The target is a bacteriophage protein from Pseudomonadota.

Target sequence: MANRLYPKYKEALLGAGVNLATGTIKAQLVDTDAYTYADADQFLSAIPAGARIGAAVTLANKTVAGGTFDADDIAFTSVPAGSGSASAAEAIVIYRDTGTPGTSELIAIIDTATGLPITPNGGNVSVTWAAGGIFSL

Starting antibody Fv, numbered sequentially along each chain: VH: EVQLVQSGAEVKKPGESLKISCKGSGYTFTDFQIGWVRQMPGKGLEWMGIIFPAESHVRYSPSFQGQVTISADKSITTAYLQWSSLKASDTAMYYCARHLGRYVEAFGYWGQGTLVTVSS VL: DIVMTQTPLSSPVTLGQPASISCRSSQSLNHLKGQERLSWLQQRPGQPPRLLIYKVSNRASGVPDRFSGSGAGTDFTLKISRVEAEDVGVYYCMQTTKLPYTFGGGTKVEIK

Computed backbone of the complex, before any changes:
Amino acid sequence: MANRLYPKYKEALLGAGVNLATGTIKAQLVDTDAYTYADADQFLSAIPAGARIGAAVTLANKTVAGGTFDADDIAFTSVPAGSGSASAAEAIVIYRDTGTPGTSELIAIIDTATGLPITPNGGNVSVTWAAGGIFSL
Amino acid sequence: EVQLVQSGAEVKKPGESLKISCKGSGYTFTDFQIGWVRQMPGKGLEWMGIIFPAESHVRYSPSFQGQVTISADKSITTAYLQWSSLKASDTAMYYCARHLGRYVEAFGYWGQGTLVTVSS
Amino acid sequence: DIVMTQTPLSSPVTLGQPASISCRSSQSLNHLKGQERLSWLQQRPGQPPRLLIYKVSNRASGVPDRFSGSGAGTDFTLKISRVEAEDVGVYYCMQTTKLPYTFGGGTKVEIK
């Protein structure tokens, strides 16, 4: 599966209603057993808190060039092991953080990164983005 | 043994409210989503929505958004489907269902069904 | 929404003979985690649905091995190798790859 932009985010971009340059952009490990993707998903509140594994990580040194969004590679630190078989991280969701899930816009879901799914064990999880960037329009 | 036990059949008039229930047992209720499925008389199955009871996090089918309310009370391991004002077209069999397991999103466990009859 | 189209609508079958049911999705079911989230349900007359097959080809517990599933992408098949009397009912495919979850229109299997 290719990485994909959320359709509602594409609508926001075409309507000139968003500004990637002036927001906090975060990556979140997601358990897709507790969260099922829908094309209509717009805000982080579509993903239950129990499907969000560990803390979200703020993307640093973000760039937008030639229609491609990129940032520094990231590490999720001290990612909790779940109880039983429940805690595989099956995707990474990129979103614009407002501090409130109901207004934090979903940007992209990434399920083809090297090493997914990840079974967290309380240690760190490193993510290296593709050389061509995180996503392109 | 995983069981989903639904409330009994209902006969109602248009405009009345109704709340039907689905009690889960034999598993940790808050670990699994519960969906609701409508079957109109002589028709196929329609997914209405799903709830993650740990947080009362609900996702509705577009066809049912605003038409029903899905909720849960985790203290009594029960999910609910609710109408504020029934219509004759709400006459149907309603099933609750749970995913078979973590990592298996197929509906593997089904309630016995609740027949709702709304007569004018 | 992903539209699920089943054929045939009705499948009258002689006892002991095979039956084959097709399900086609309007979009690829290869979304996340590799294996397509395509399942098959059986509904006997007067009963709730029962899971037969999940993730295309995995039989649920207690389902006889005369039931098998196959397919990929947008095209899926349920086969019953030798139809028995208790197999009478309506069969549905269902996708749980993305919301909204959607069902096929159903295939009625009956003994002729």

All structures and outcomes here are computed predictions of binding, not measurements.

## Light H31F

Light H31F scores far above the starting design and becomes the incumbent, the design on which the next variant is built. In CDR-L1, the original histidine only grazes target M1 and D111. Phenylalanine instead rests against target R4 and Y37. Nearby, the backbone of light K33 gains a hydrogen bond to target D111, while heavy H57 loses its bond to the backbone of target A46.

A nonpolar ring can lie against both a tyrosine ring and the long side chain of an arginine, so improved packing is the likely source of the gain.

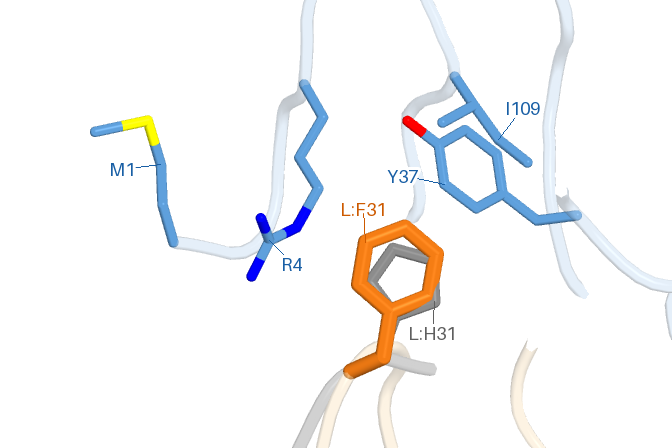
Light H31F, with the old side chain in gray, the new one in orange, and target M1, R4, Y37 and I109 in blue. In every panel, a dashed line is a polar contact in that particular model; the description keeps to bonds found in a majority of the models.

## Light F31L + light L99A

Combining light F31L + light L99A gives a variant that scores far below the incumbent. Before the change, light F31 lies against target R4 and Y37. Light L99, in CDR-L3, touches target T36 and forms a backbone-to-backbone hydrogen bond with target Y37.

The variant has no reliably predicted pose, so its new contacts are unknown. Shrinking two hydrophobic side chains around the same patch may remove too much packing, but this pair alone cannot show which substitution matters more.

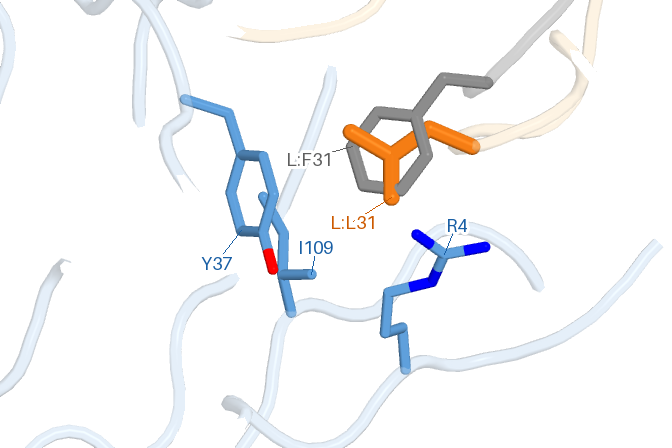
Light F31L beside target R4, Y37 and I109.

## Heavy Y103D

Heavy Y103D scores above the incumbent and is carried forward. The CDR-H3 tyrosine leans on target S87, whereas the shorter aspartate makes only marginal contact with target D33 and S87. Elsewhere, heavy H57 recovers its hydrogen bond to the backbone of target A46.

The local contacts do not explain the improvement. One possibility is that removing a bulky ring lets the Fv settle more favorably, with the benefit appearing in another loop.

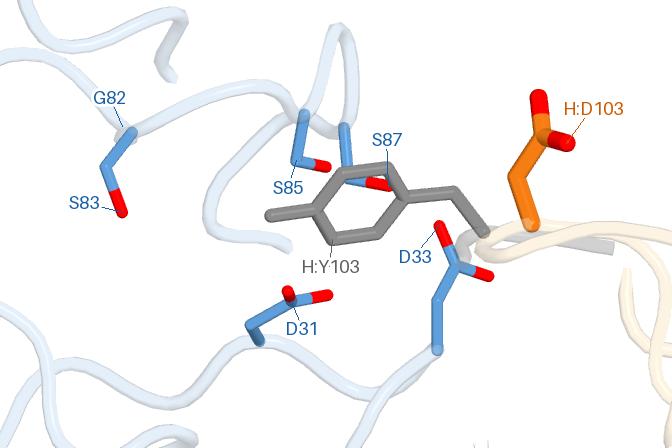
Heavy Y103D among target residues including D31, D33, S85 and S87.

## Light L99H

With light L99H, the design scores far below the incumbent, so leucine stays. Both residues sit against target T36 and A38, and both keep the main-chain hydrogen bond with target Y37. Heavy D103 gains contact with target D33, while heavy Q33 loses a hydrogen bond to the backbone of target A34.

These modest shifts do not readily account for so large a drop. Histidine is flatter and more polar than leucine, and it may be a poor match for the methyl groups of threonine and alanine even when it touches them.

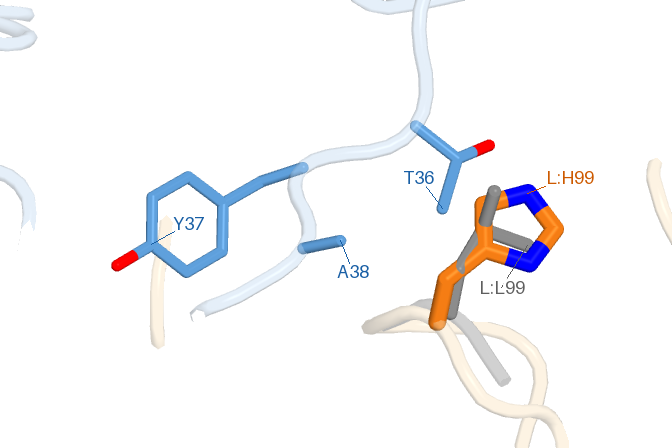
Light L99H against target T36, Y37 and A38.

## Light R37H

The light R37H variant scores far below the incumbent and is set aside. This CDR-L1 arginine donates a hydrogen bond to the backbone of target T32 and forms a salt bridge with target D33. With histidine there, the prediction gives no dependable placement of the Fv.

Histidine is shorter and mostly uncharged at neutral pH. It probably supplies neither the reach nor the positive charge that suits this acidic site.

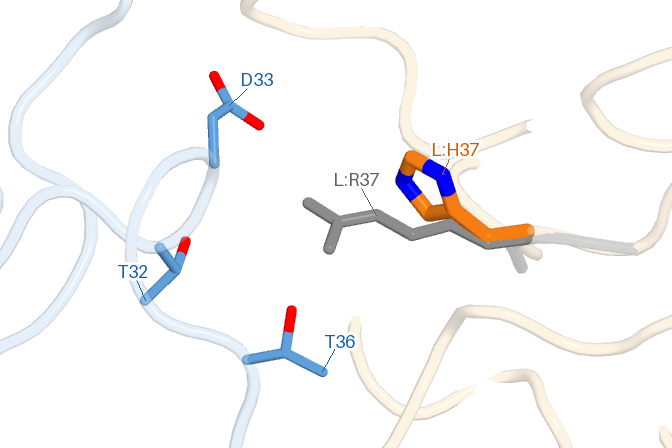
Light R37H laid onto the earlier design's pose, with target T32, D33 and T36.

## Heavy Q33Y + heavy E105T

Together, heavy Q33Y + heavy E105T score above the incumbent, and both are kept. In CDR-H1, tyrosine preserves the glutamine's hydrogen bond to the backbone of target A34 and adds packing against that residue. In CDR-H3, the glutamate holds a negative charge close to target D33, while the neutral threonine only brushes target D33 and T36. Heavy D103 also gains packing with target D33, and heavy F52 loses its packing with target P48.

Added contact and reduced charge repulsion are both plausible benefits. Because the substitutions arrive together, neither can be given the credit.

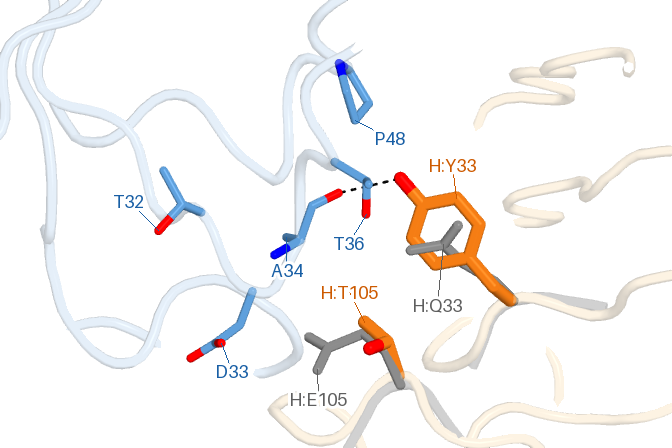
Heavy Q33Y + heavy E105T with target T32, D33, A34, T36 and P48.

## Heavy R59H

Heavy R59H scores far below the incumbent. From CDR-H2, the arginine forms hydrogen bonds to the backbones of target T36 and A46, along with a salt bridge to target D41. The histidine variant cannot be placed on the target with confidence.

Arginine ends in a broad, charged guanidinium group that donates hydrogen bonds in several directions. A short imidazole side chain is unlikely to span the same partners.

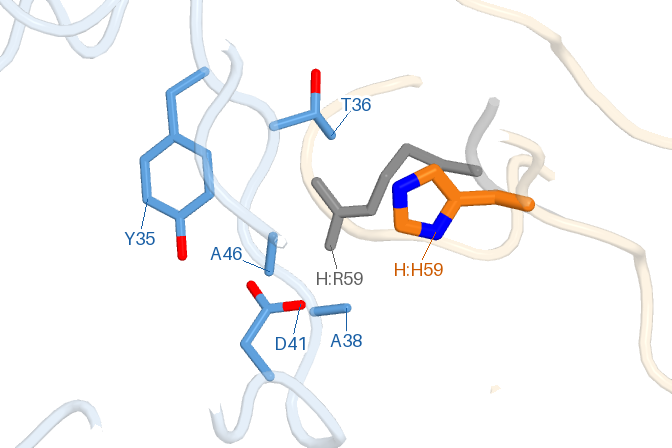
Heavy R59H near target Y35, T36, A38, D41 and A46.

## Heavy R59K + light F31E

The pair heavy R59K + light F31E scores far below the incumbent, and neither is retained. In the incumbent, heavy R59 links target T36, D41 and A46. Light F31 lies against target R4 and Y37, and its backbone also bonds to that arginine. No trustworthy pose emerges for the variant.

Lysine keeps the charge but lacks arginine's hydrogen-bonding geometry. Glutamate might seem a partner for target R4, yet it gives up a hydrophobic surface. Either substitution, or both, could cause the drop.

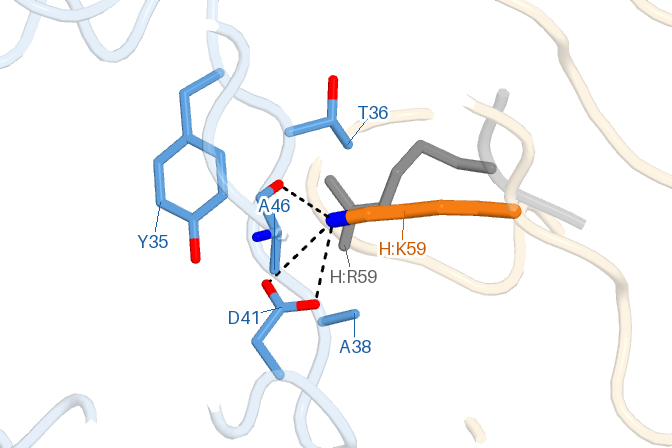
Heavy R59K with target Y35, T36, A38, D41 and A46.

## Light L99V

Light L99V scores about level with the incumbent, which keeps its leucine. Valine maintains the packing against target T36 and A38 and the backbone bond with target Y37. Heavy R59 loses its hydrogen bond to the backbone of target A46, at no evident net cost.

Set beside the histidine result, this suggests that aliphatic character matters more at light position 99 than leucine's exact length.

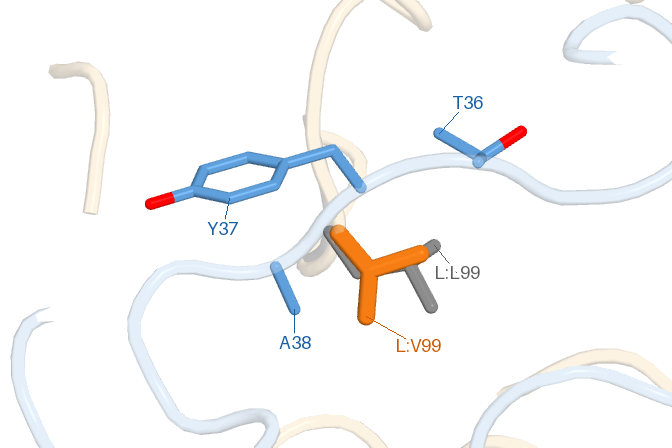
Light L99V alongside target T36, Y37 and A38.

## Heavy R59L

A variant carrying heavy R59L scores far below the incumbent. Leucine's side chain can reproduce neither the salt bridge to target D41 nor the hydrogen bonds to the backbones of target T36 and A46, and the modelled complex has no reliable arrangement.

Histidine and leucine each fare badly as single substitutions here, which suggests that the interface depends on arginine's long, charged, hydrogen-bonding side chain.

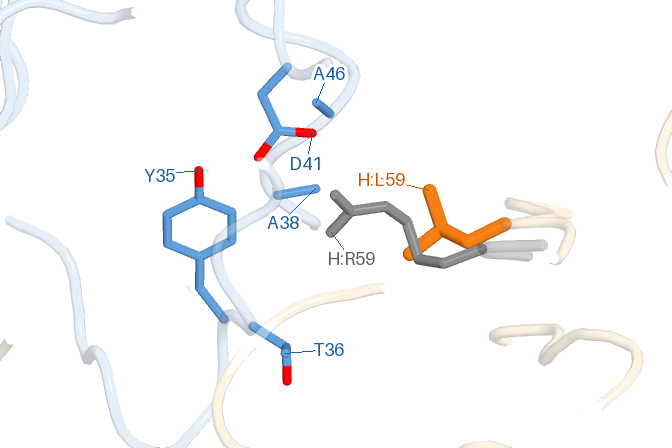
Heavy R59L amid target Y35, T36, A38, D41 and A46.

## Heavy R102G + light K33V

With heavy R102G + light K33V, the design scores far below the incumbent. Heavy R102, in CDR-H3, only skims target D33, G84 and S85, and glycine retains a faint contact with target D33. At light position 33, valine keeps the backbone hydrogen bond to target D111 but loses lysine's packing against it.

The contact changes are small for such a result. Removing two positive charges near target aspartates may weaken the predicted attraction, and glycine may loosen CDR-H3, but these effects cannot be separated.

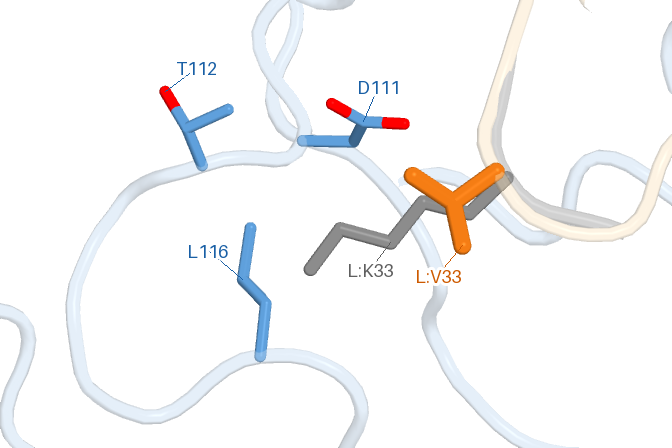
Light K33V beside target D111, T112 and L116.

## Heavy F52N + heavy D103L

Heavy F52N + heavy D103L scores below the incumbent and is not carried forward. At heavy position 52 in CDR-H2, phenylalanine and asparagine alike hardly reach target P48. Leucine at heavy position 103 keeps the packing with target D33 and adds target A86, while heavy H57 loses its bond to the backbone of target A46.

That is the bond regained with heavy Y103D, so bulk at heavy position 103 may influence how the Fv sits. The accompanying heavy F52N leaves this uncertain.

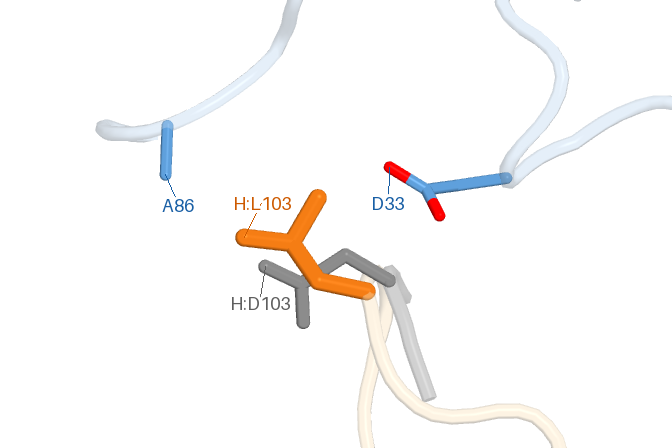
Heavy D103L next to target D33 and A86.

## Light F31L + light R37K

The combination light F31L + light R37K scores about the same as the incumbent and does not replace it. Leucine still lies against target Y37 and picks up target M1, but gives up the packing and backbone bond with target R4. Lysine reproduces arginine's hydrogen bond to the backbone of target T32 and its salt bridge with target D33. Light Q35 loses a hydrogen bond to target T32.

Each substitution conserves its side chain's broad chemistry, which probably explains the tolerance. It also points toward light L99A in the earlier drop with light F31L, although the backgrounds differ.

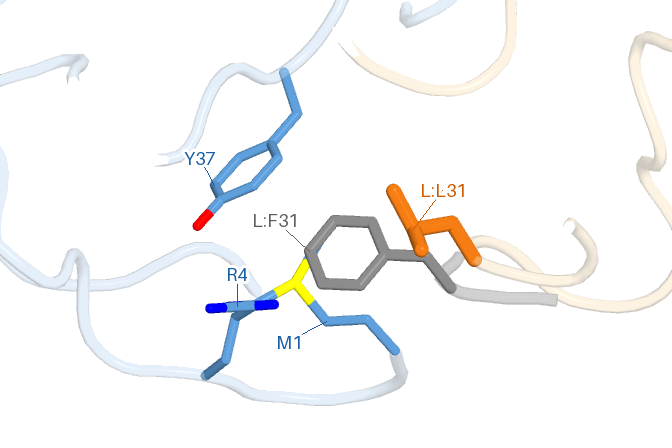
Light F31L with target M1, R4 and Y37.

## Light R37K + light L99Y

Pairing light R37K + light L99Y yields a variant that scores far below the incumbent. Tyrosine retains leucine's contacts with target T36, Y37 and A38. Lysine keeps the bond to the backbone of target T32, but the salt bridge with target D33 passes to light K55, and light Q35 gains packing with target T32. Meanwhile, heavy D103 comes close to the like-charged target D31, heavy Y33 loses its bond to the backbone of target A34, and heavy E55 loses packing with target P48 and A49.

Since light R37K is tolerated alongside light F31L, the tyrosine is the likelier cause. Its bulk may shift the Fv enough to disturb both chains.

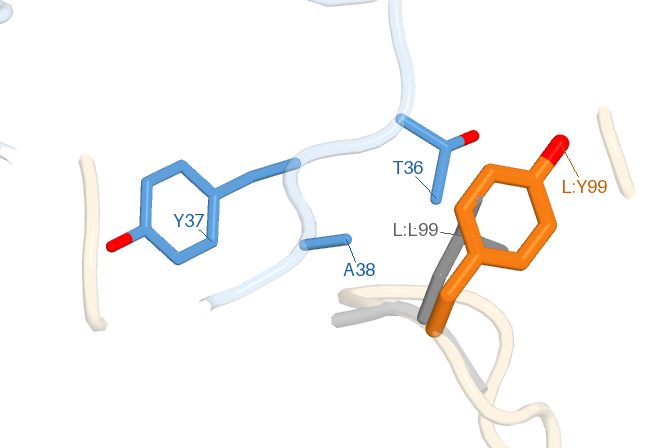
Light L99Y against target T36, Y37 and A38.

## The resulting design

The best design is the incumbent established by heavy Q33Y + heavy E105T, which also carries light H31F and heavy Y103D. It scores far above the start, and its interface is predicted with confidence.

Final sequence: VH: EVQLVQSGAEVKKPGESLKISCKGSGYTFTDFYIGWVRQMPGKGLEWMGIIFPAESHVRYSPSFQGQVTISADKSITTAYLQWSSLKASDTAMYYCARHLGRDVTAFGYWGQGTLVTVSS VL: DIVMTQTPLSSPVTLGQPASISCRSSQSLNFLKGQERLSWLQQRPGQPPRLLIYKVSNRASGVPDRFSGSGAGTDFTLKISRVEAEDVGVYYCMQTTKLPYTFGGGTKVEIK

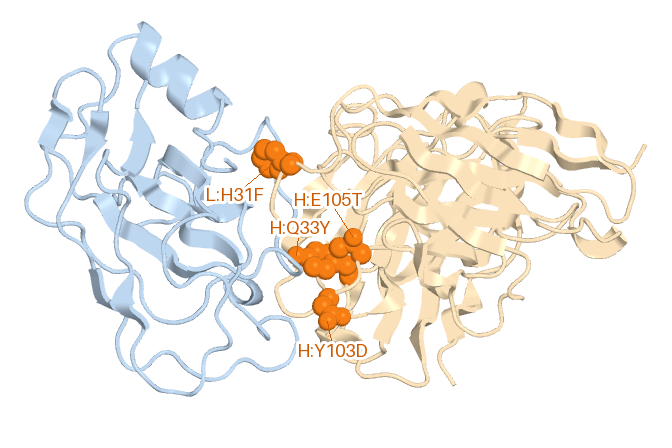
The whole final complex, with the target in pale blue, the binder in pale orange, and side chains that differ from the start as orange spheres.

## What this target wants from a binder

The predictions favor long, positive side chains facing the target's loop aspartates. Heavy position 59 does best with arginine, which joins target D41 to the backbones of target T36 and A46. Light position 37 suits arginine, or in one combination lysine, opposite target D33. Light K98 pairs with target D39, and heavy E55 and H57 hold the target stretch from A46 to G50, though these binder positions are untested.

Around target Y37, the predictions favor hydrophobic packing: phenylalanine at light position 31, with leucine apparently tolerated, and leucine or valine at light position 99. Near target D33 and A34, they favor heavy Y33 together with a neutral heavy T105, and aspartate over tyrosine at heavy position 103.

They argue against histidine or leucine at heavy position 59, histidine at light positions 31 and 37, and polar rings or probably alanine at light position 99. Replacing heavy R102 and light K33 together with glycine and valine is also disfavored, however modest their contacts appear.